The target is a bacterial NADPH-dependent FMN reductase-like domain-containing protein.

Target sequence: MIVLGINGSPRHQGNSSFLMSLFMEEMKKKGHETEVLSAVRLKINPCIGCGHCETKGVCIFDDDFTRIFLPAVIKADILVLSSPVYFYAFPAALKALIDRIQVLWSRKYRLELNEFKGRSRKGVLLAVGATRGKDLFDGLKLTARYFFDAACISYAGDLCYRGIDEKGELEKHPSVHEDVKHLVEDLIQ

Starting nanobody, numbered sequentially along the chain: EVQLVESGGGVVQPGRSLRLSCAASGFKLLLYYMHWVRQAPGKGLEWIGNIFSPSNIRYNPSLKSLVTISRDDSTNTLYLQMNSLRAEDTAIYYCARSLGGGYSGGFDYWGKGTLVTVSS

Co-folded model of the target and the binder:
């Protein structure tokens, strides 16, 4: 399978990047192809709500979303979002990519294109948050649910760790390796 | 306020079926892994299974042929269907919430349980 990871962290090599690396190493062990794109390194325009994709099935912007992100998402059998929590939401760079998936939503629901027929495509959220609030990940989970649906991807699981703040803190977590192994096994069964 | 309320327990004859419900309030079930756990008299807790989505349901291997977990997102209700009940299935049945697949350190909310007694 082709496994695409989207790193939403604006910070270099933070805890969410570590979590993604564990996930991708388990996928590689299972013989799958892996690729990771970093949201902050993609040069894109935010969605402007113009509606062009709802009639044409393509976005008006010819940028890194159109040239890099969208083709990679379409090709992927498994899509993984890994992100810290910023104000109960995804960081801005990742959210900008998410908003642009309106093009696939339009292909699915307005143009009724069946471009993913016969393909089983699964999505996973990996998230870390510094605080311990009960609802810390609810916004990310709800956003991920609709993002995956727009891309014709089944939201198949997640791992969320609260109280993870300092760089390197997740590396010391007593169960993260086992958690990732179980998530991967559930995902590919 | 997060609340989980189990119901549907009672006395049932061996070989019969029973469906338990867990009504959730204060959060959406679809955003969490939800679990069923039971405790027989004088025994420890036994994990029955969990659900993340209709396509991601896991069961204790020893119970997998006897139970089915489902949920109704429109009523925010979790279900446990139990078939071919035996005396050893007598227990208090709990629903529980976790952020992960139930293997990373337990549950942050539990119901108070519903008693199932399998007896002639």
């Amino acid at each position: 399978m082709i496994v695409l990871g989207i790193n939403g962290s604006p910070r270099h090599q933070g805890n969410s990047s570590f979590l993604m690396s564990l996930f991708m190493e388990e996928m590689k062990k299972k013989g799958h192809e892996t690729e990771v794109l970093s949201a902050v390194r993609l040069k894109i325009n935010p969605c402007i709500g113009c509606g062009h994709c709802e009639t044409k099935g393509v976005c008006i912007f010819d940028d890194d979303f159109t040239r890099i992100f969208l083709p990679a998402v379409i090709k992927a059998d498994i899509l993984v979002l890994s992100s810290p929590v910023y104000f109960y939401a995804f960081p801005a760079a990742l959210k900008a990519l998410i908003d642009r998936i309106q093009v696939l939503w339009s292909r699915k629901y307005r143009l009724e294109l069946n471009e993913f027929k016969g393909r089983s495509r699964k999505g996973v959220l990996l998230a870390v948050g510094a605080t311990r609030g009960k609802d810390l990940f609810d916004g990310l989970k709800l956003t991920a649910r609709y993002f995956f649906d727009a891309a014709c991807i089944s939201y198949a699981g997640d791992l969320c760790y609260r109280g993870i703040d300092e760089k390197g803190e997740l590396e010391k977590h007593p169960s993260v390796h086992e958690d990732v192994k179980h998530l991967v096994e559930d995902l590919i069964q | 306020e997060v609340q989980l309320v189990e119901s549907g327990g009672g006395v049932v004859q061996p070989g019969r079926s029973l469906r338990l419900s867990c009504a959730a309030s204060g959060f959406k079930l679809l955003l969490y892994y939800m679990h069923w756990v039971r405790q027989a008299p004088g025994k420890g807790l036994e994990w029955i299974g969990n659900i993340f989505s209709p396509s991601n349901i896991r069961y204790n291997p020893s119970l997998k042929s006897l139970v089915t977990i489902s949920r109704d997102d429109s009523t925010n209700t979790l279900y446990l269907q139990m078939n071919s009940l035996r005396a050893e299935d007598t227990a208090i049945y709990y629903c529980a919430r976790s952020l992960g697949g139930g293997y990373s350190g337990g549950f942050d909310y539990w119901g108070k349980g519903t008693l199932v007694t399998v007896s002639s």

All structures and binding outcomes here are computed predictions, not measurements.

The first candidate, Y32N/Y33F/R58K, is flagged for a large drop in predicted affinity. In the starting binder, CDR1 Y32 hydrogen bonds to the target's D138 and K134 backbone, Y33 hydrogen bonds to the target's D158 backbone, and CDR2 R58 forms a salt bridge with target D186. Asparagine has less reach than tyrosine, phenylalanine lacks the hydroxyl, and lysine offers fewer hydrogen bonding options than arginine. The variant has no reliable bound model, and any of these changes could be responsible. The starting design remains the current lead.

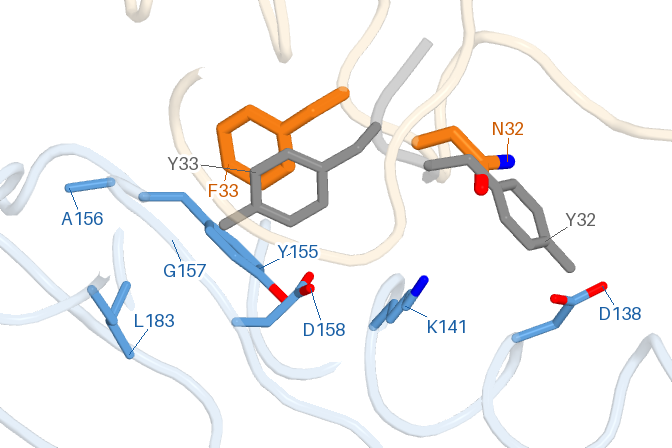
Binder mutations Y33F and Y32N near target D138, K141 and D158, with old side chains gray, new ones orange and target residues blue. Here and below, any dashes link polar atoms that lie close in one sampled model; the text counts only contacts that most of the models share.

Looking at L30R/R58K, the predicted verdict is strongly unfavorable. Binder L30 in CDR1 rests against target R145, so an arginine here would bring two positive charges together. R58K again alters the partner of target D186. Repulsion and a poorer salt bridge are both plausible, but the modelled complex is too uncertain to confirm either.

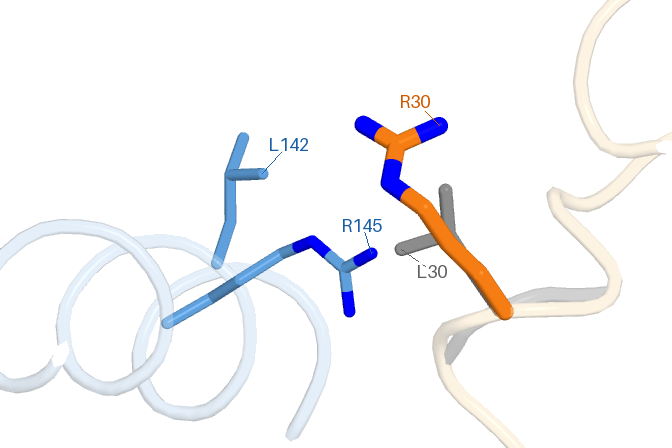
Binder L30R beside target L142 and R145, with the variant laid onto the earlier design's pose.

Introducing Y33H/D108E is expected to lower binding sharply. Histidine is shorter than tyrosine and may not reproduce the bond from binder Y33 to the target's D158 backbone. Binder D108 in CDR3 only grazes target R162, which makes Y33H the likelier culprit, although the mutations come together and the variant cannot be placed with confidence.

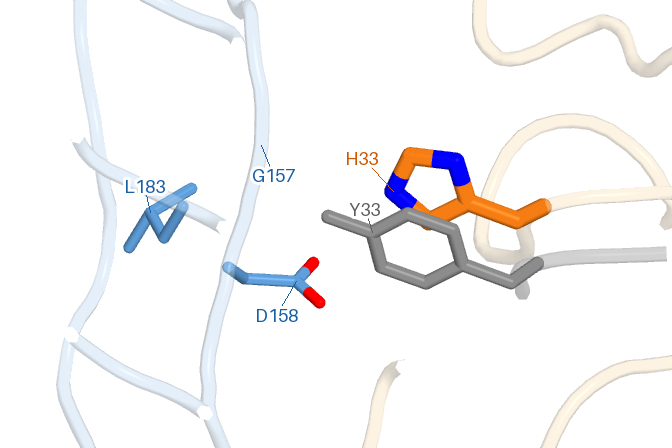
Binder Y33H with target G157, D158 and L183.

With L30F/L99E, the binder is predicted to grip the target better. Binder F30 keeps the leucine's contact with target R145 and also reaches L142, as suits a broader hydrophobic side chain. In CDR3, L99 lay against target F137 and R162. E99 retains the F137 contact, forms a salt bridge with R162 and hydrogen bonds through its backbone to target K141. Elsewhere, binder Y103 and Y109 lose their packing against target D179 and K134, respectively. The added surface, the charge pairing or both apparently outweigh those losses, and this becomes the current lead.

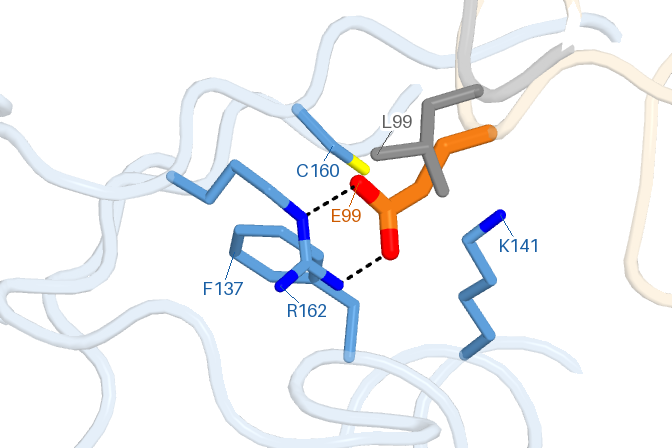
Binder L99E among target F137, K141 and R162.

Versus the current lead, F30N/Y32L is predicted to bind far worse. It removes two aromatic rings from CDR1: F30, which covers target L142 and R145, and Y32, which both touches and hydrogen bonds to target D138. Asparagine is a small, polar substitute for the first, and leucine's side chain cannot make the second's hydrogen bond. No dependable pose emerges to show what replaces these contacts.

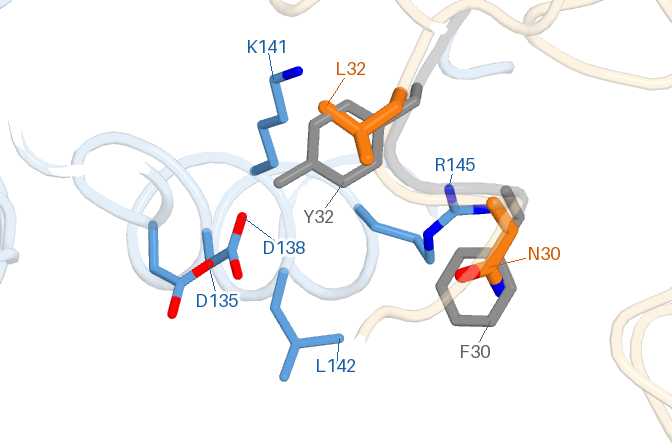
Binder F30N and Y32L near target D138, L142 and R145.

The computed affinity of Y32N/G101W comes out far behind the current lead. Binder Y32 again gives up the ring and hydroxyl that engage target D138. In CDR3, G101 makes a backbone-to-backbone hydrogen bond with target D158, which does not in itself require glycine. With no trustworthy model of the complex, the effect of tryptophan is unclear, and losing Y32 could be enough to explain the result.

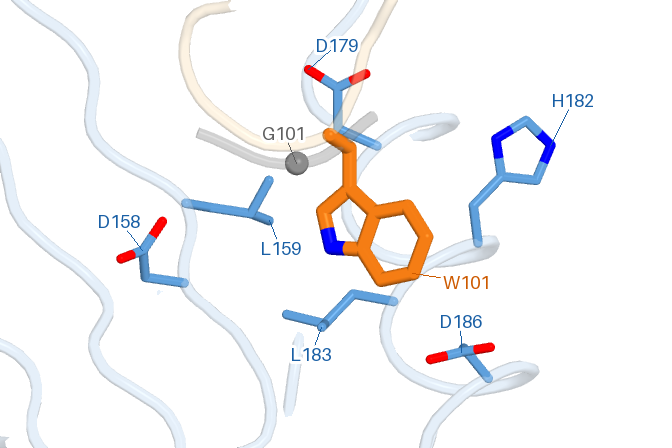
Binder G101W with target D158, H182, L183 and D186.

For L31I/S104G, predicted affinity is essentially flat. Like the leucine it replaces, CDR1 I31 sits against target K141 and L142 and bonds to K141 through its backbone, and it also touches D138. CDR3 position 104 only skims target S175 and D179 as either serine or glycine. Binder R97 gains a salt bridge with target D135, and the binder's Y103 backbone gains a hydrogen bond to target D179. The contacts do not explain why these additions bring no benefit, and neither mutation is kept.

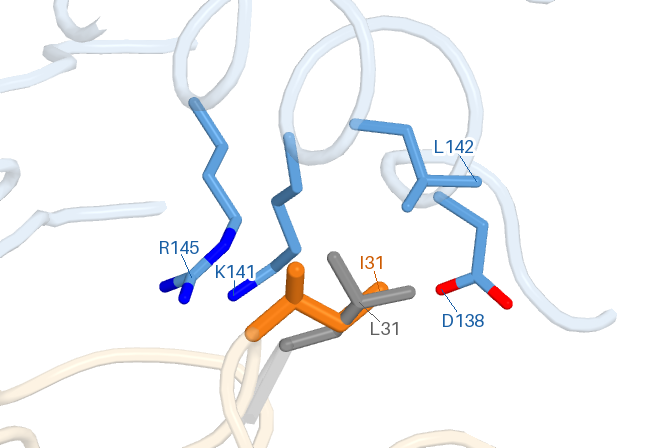
Binder L31I beside target D138, K141 and L142.

The predicted verdict on G100S/Y103R, both in CDR3, is favorable. G100 made only glancing contact with target D158, whereas S100 nestles against target C160 and hydrogen bonds to its backbone. A small hydroxyl side chain is well suited to the exposed backbone of a strand. R103 preserves the tyrosine's packing against target H182, adds a hydrogen bond to it, and bonds through its own backbone to target D179. Either mutation may drive the gain, and both enter the current lead.

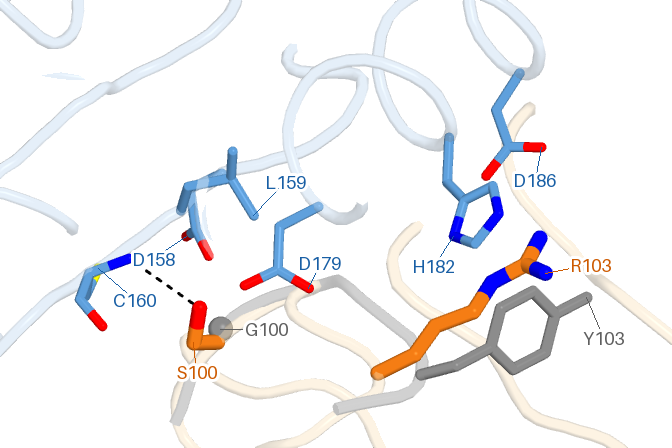
Binder Y103R and G100S with target C160, D179 and H182.

Introducing Y32F/Y33F is predicted to weaken binding greatly. Both binder rings remain, and only their hydroxyls go. The tyrosines hydrogen bond to target D138 and the D158 backbone, so at least one of those bonds probably matters a great deal. The variant gives no convincing bound arrangement, and the double mutation cannot tell us which.

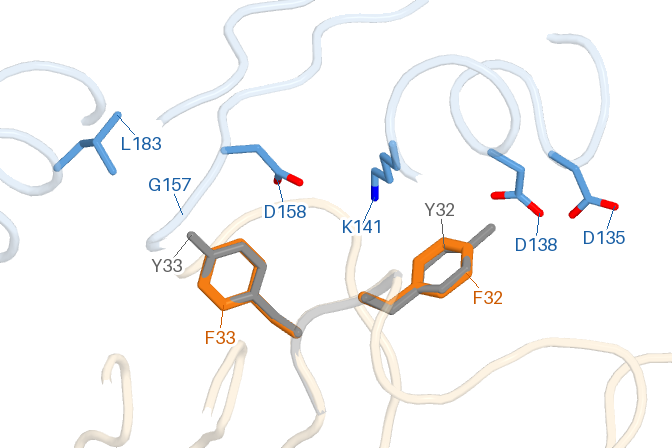
Binder Y33F and Y32F near target D138 and D158, with the variant laid onto the earlier design's pose.

With S55V/N56S/G101Y, the modelled grip improves. In CDR2, S55 hardly met target S154, while V55 lies against both S154 and A156. S56 keeps the asparagine's hydrogen bond to the target's A156 backbone and adds packing there. In CDR3, Y101 retains the backbone pairing with target D158 and lays its side chain across helix residues H182, L183 and D186, hydrogen bonding to D186 and the H182 backbone. Binder R103 loses its backbone bond to target D179. Tyrosine's ring and hydroxyl seem a good match for this mixed hydrophobic and polar patch, but the credit cannot be divided. All three mutations join the current lead.

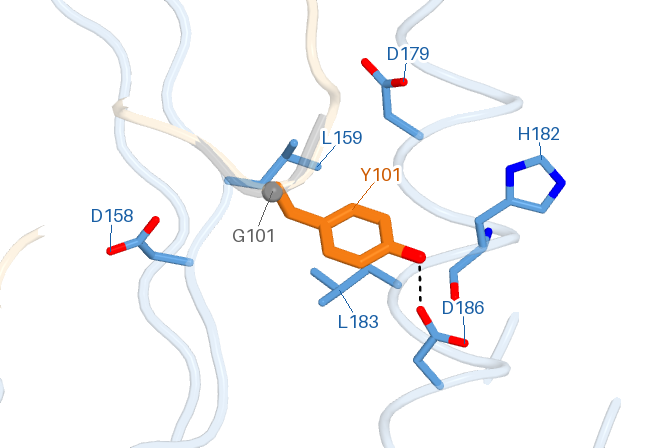
Binder G101Y with target D158, H182, L183 and D186.

Against that lead, F30L/E99D/S100K is expected to bind much worse. Binder L30 still touches target R145 but no longer reaches L142. The shorter D99 keeps the salt bridge to target R162 while losing the F137 packing and the backbone bond to K141. K100 finds no lasting partner in place of target C160. Binder Y101 also loses its backbone pairing with target D158 and its packing against D186.

There are two gains: binder Y32 bonds to the target's K134 backbone, and framework R71 no longer sits near the like charge of target R145. These evidently do not make up for the lost fit.

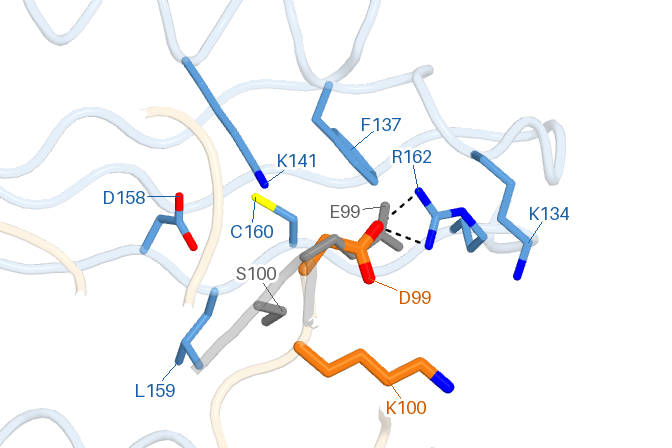
Binder E99D and S100K near target F137, C160 and R162.

The predicted affinity of Y32G/S56L falls far behind the current lead. Binder G32 has no side chain to engage target D138 and only brushes K141. L56 touches target A156 and D186 but gives up serine's hydrogen bond to the A156 backbone. The extra hydrophobic contact appears too little to offset the losses at the two positions.

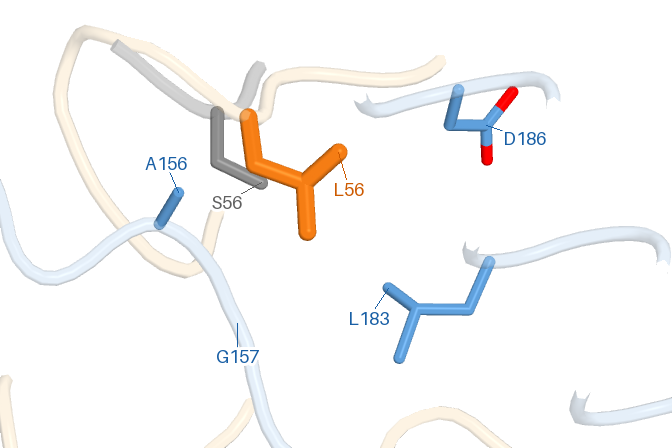
Binder S56L with target A156, G157 and D186.

K28A/L29I/G105S registers as about level in predicted affinity. Binder positions 28 and 29 in CDR1 and 105 in CDR3 make no persistent contact with the target before or after mutation, which fits the neutral result. The current lead stays as it is.

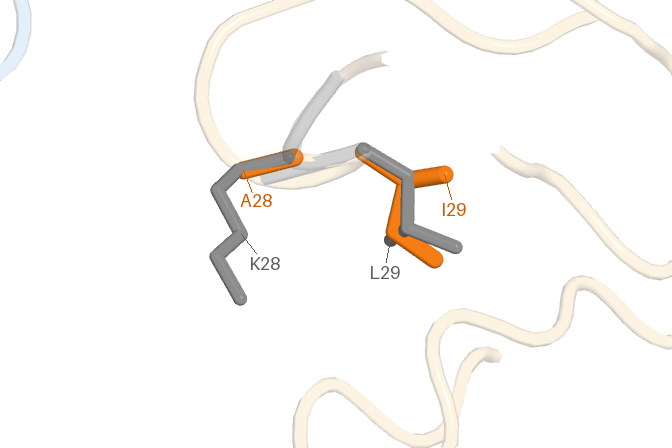
Binder K28A and L29I, with no target residue close enough to be drawn.

For F30K/S100G, the computed verdict is strongly unfavorable. Binder K30 still lies along target R145, but it loses L142 and puts a positive charge beside the arginine. G100 loses both the hydrogen bond and the packing at target C160. Binder S104 picks up a hydrogen bond to target D179, which does not rescue the candidate. Both repulsion and lost contacts may contribute.

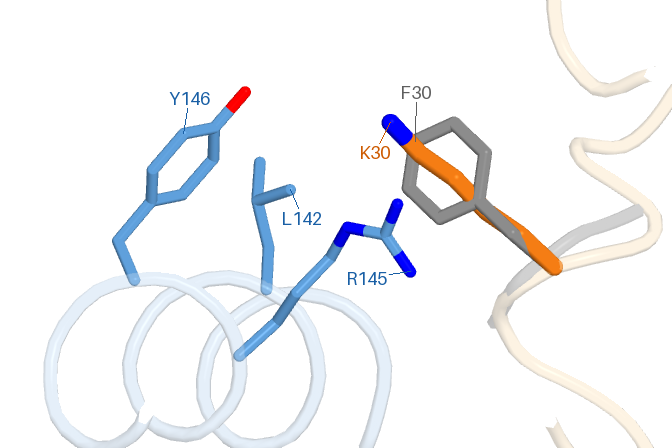
Binder F30K beside target L142, R145 and Y146.

Introducing S56D/S100N is predicted to reduce binding severely. Both binder serines fit against target strands and bond to the backbone, S56 at A156 and S100 at C160. Aspartate brings a negative charge toward a region that includes target D186, and asparagine changes the reach and geometry of the hydrogen bonding group. These explanations are tentative, since the variant has no reliable pose.

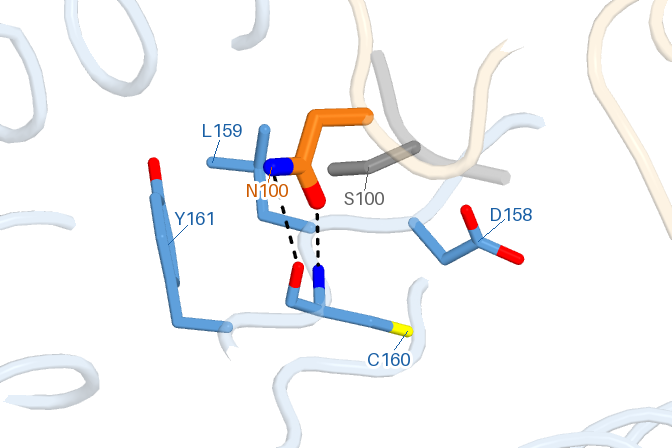
Binder S100N with target D158, L159, C160 and Y161.

The best design overall carries L30F, S55V, N56S, L99E, G100S, G101Y and Y103R. It is predicted to bind far better than the starting nanobody, and its interface is modelled with confidence.

Final sequence: EVQLVESGGGVVQPGRSLRLSCAASGFKLFLYYMHWVRQAPGKGLEWIGNIFSPVSIRYNPSLKSLVTISRDDSTNTLYLQMNSLRAEDTAIYYCARSESYGRSGGFDYWGKGTLVTVSS

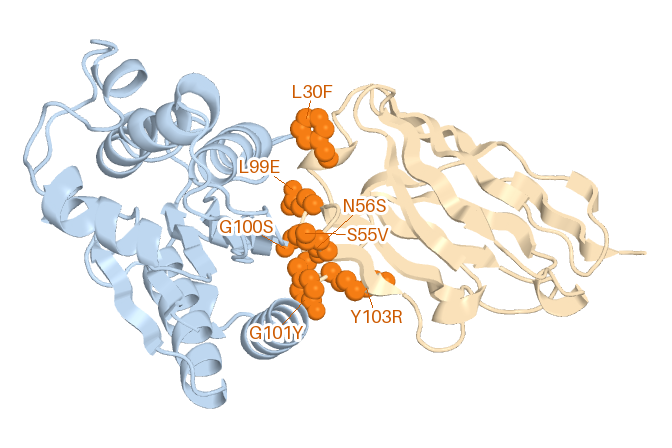
The whole final complex, with the target pale blue, the binder pale orange and the side chains that differ from the start as orange spheres.

On the target helix running through D138, K141, L142 and R145, the predictions favor a CDR1 with an aromatic F30, an aliphatic leucine or isoleucine at 31, and Y32 to hydrogen bond with D138. At binder position 99 they favor glutamate, which pairs with target R162 while still touching F137.

Along the target's S154 to C160 stretch, the preference is for hydrogen bonds to the backbone, supplied by binder Y33, S53, S56 and S100, with F52 and V55 providing hydrophobic packing. On the target helix bearing H182 and D186, the favored set is binder Y101 across the surface, R103 at H182 and R58 paired with D186.

Most of these preferences come from combined mutations, so individual contributions remain inferred. The predictions argue against replacing the tyrosine pair at binder positions 32 and 33, placing a positive or small polar residue at 30, shortening E99, or exchanging the serines at 56 and 100 for residues that cannot keep their close fit and their bonds to the target backbone.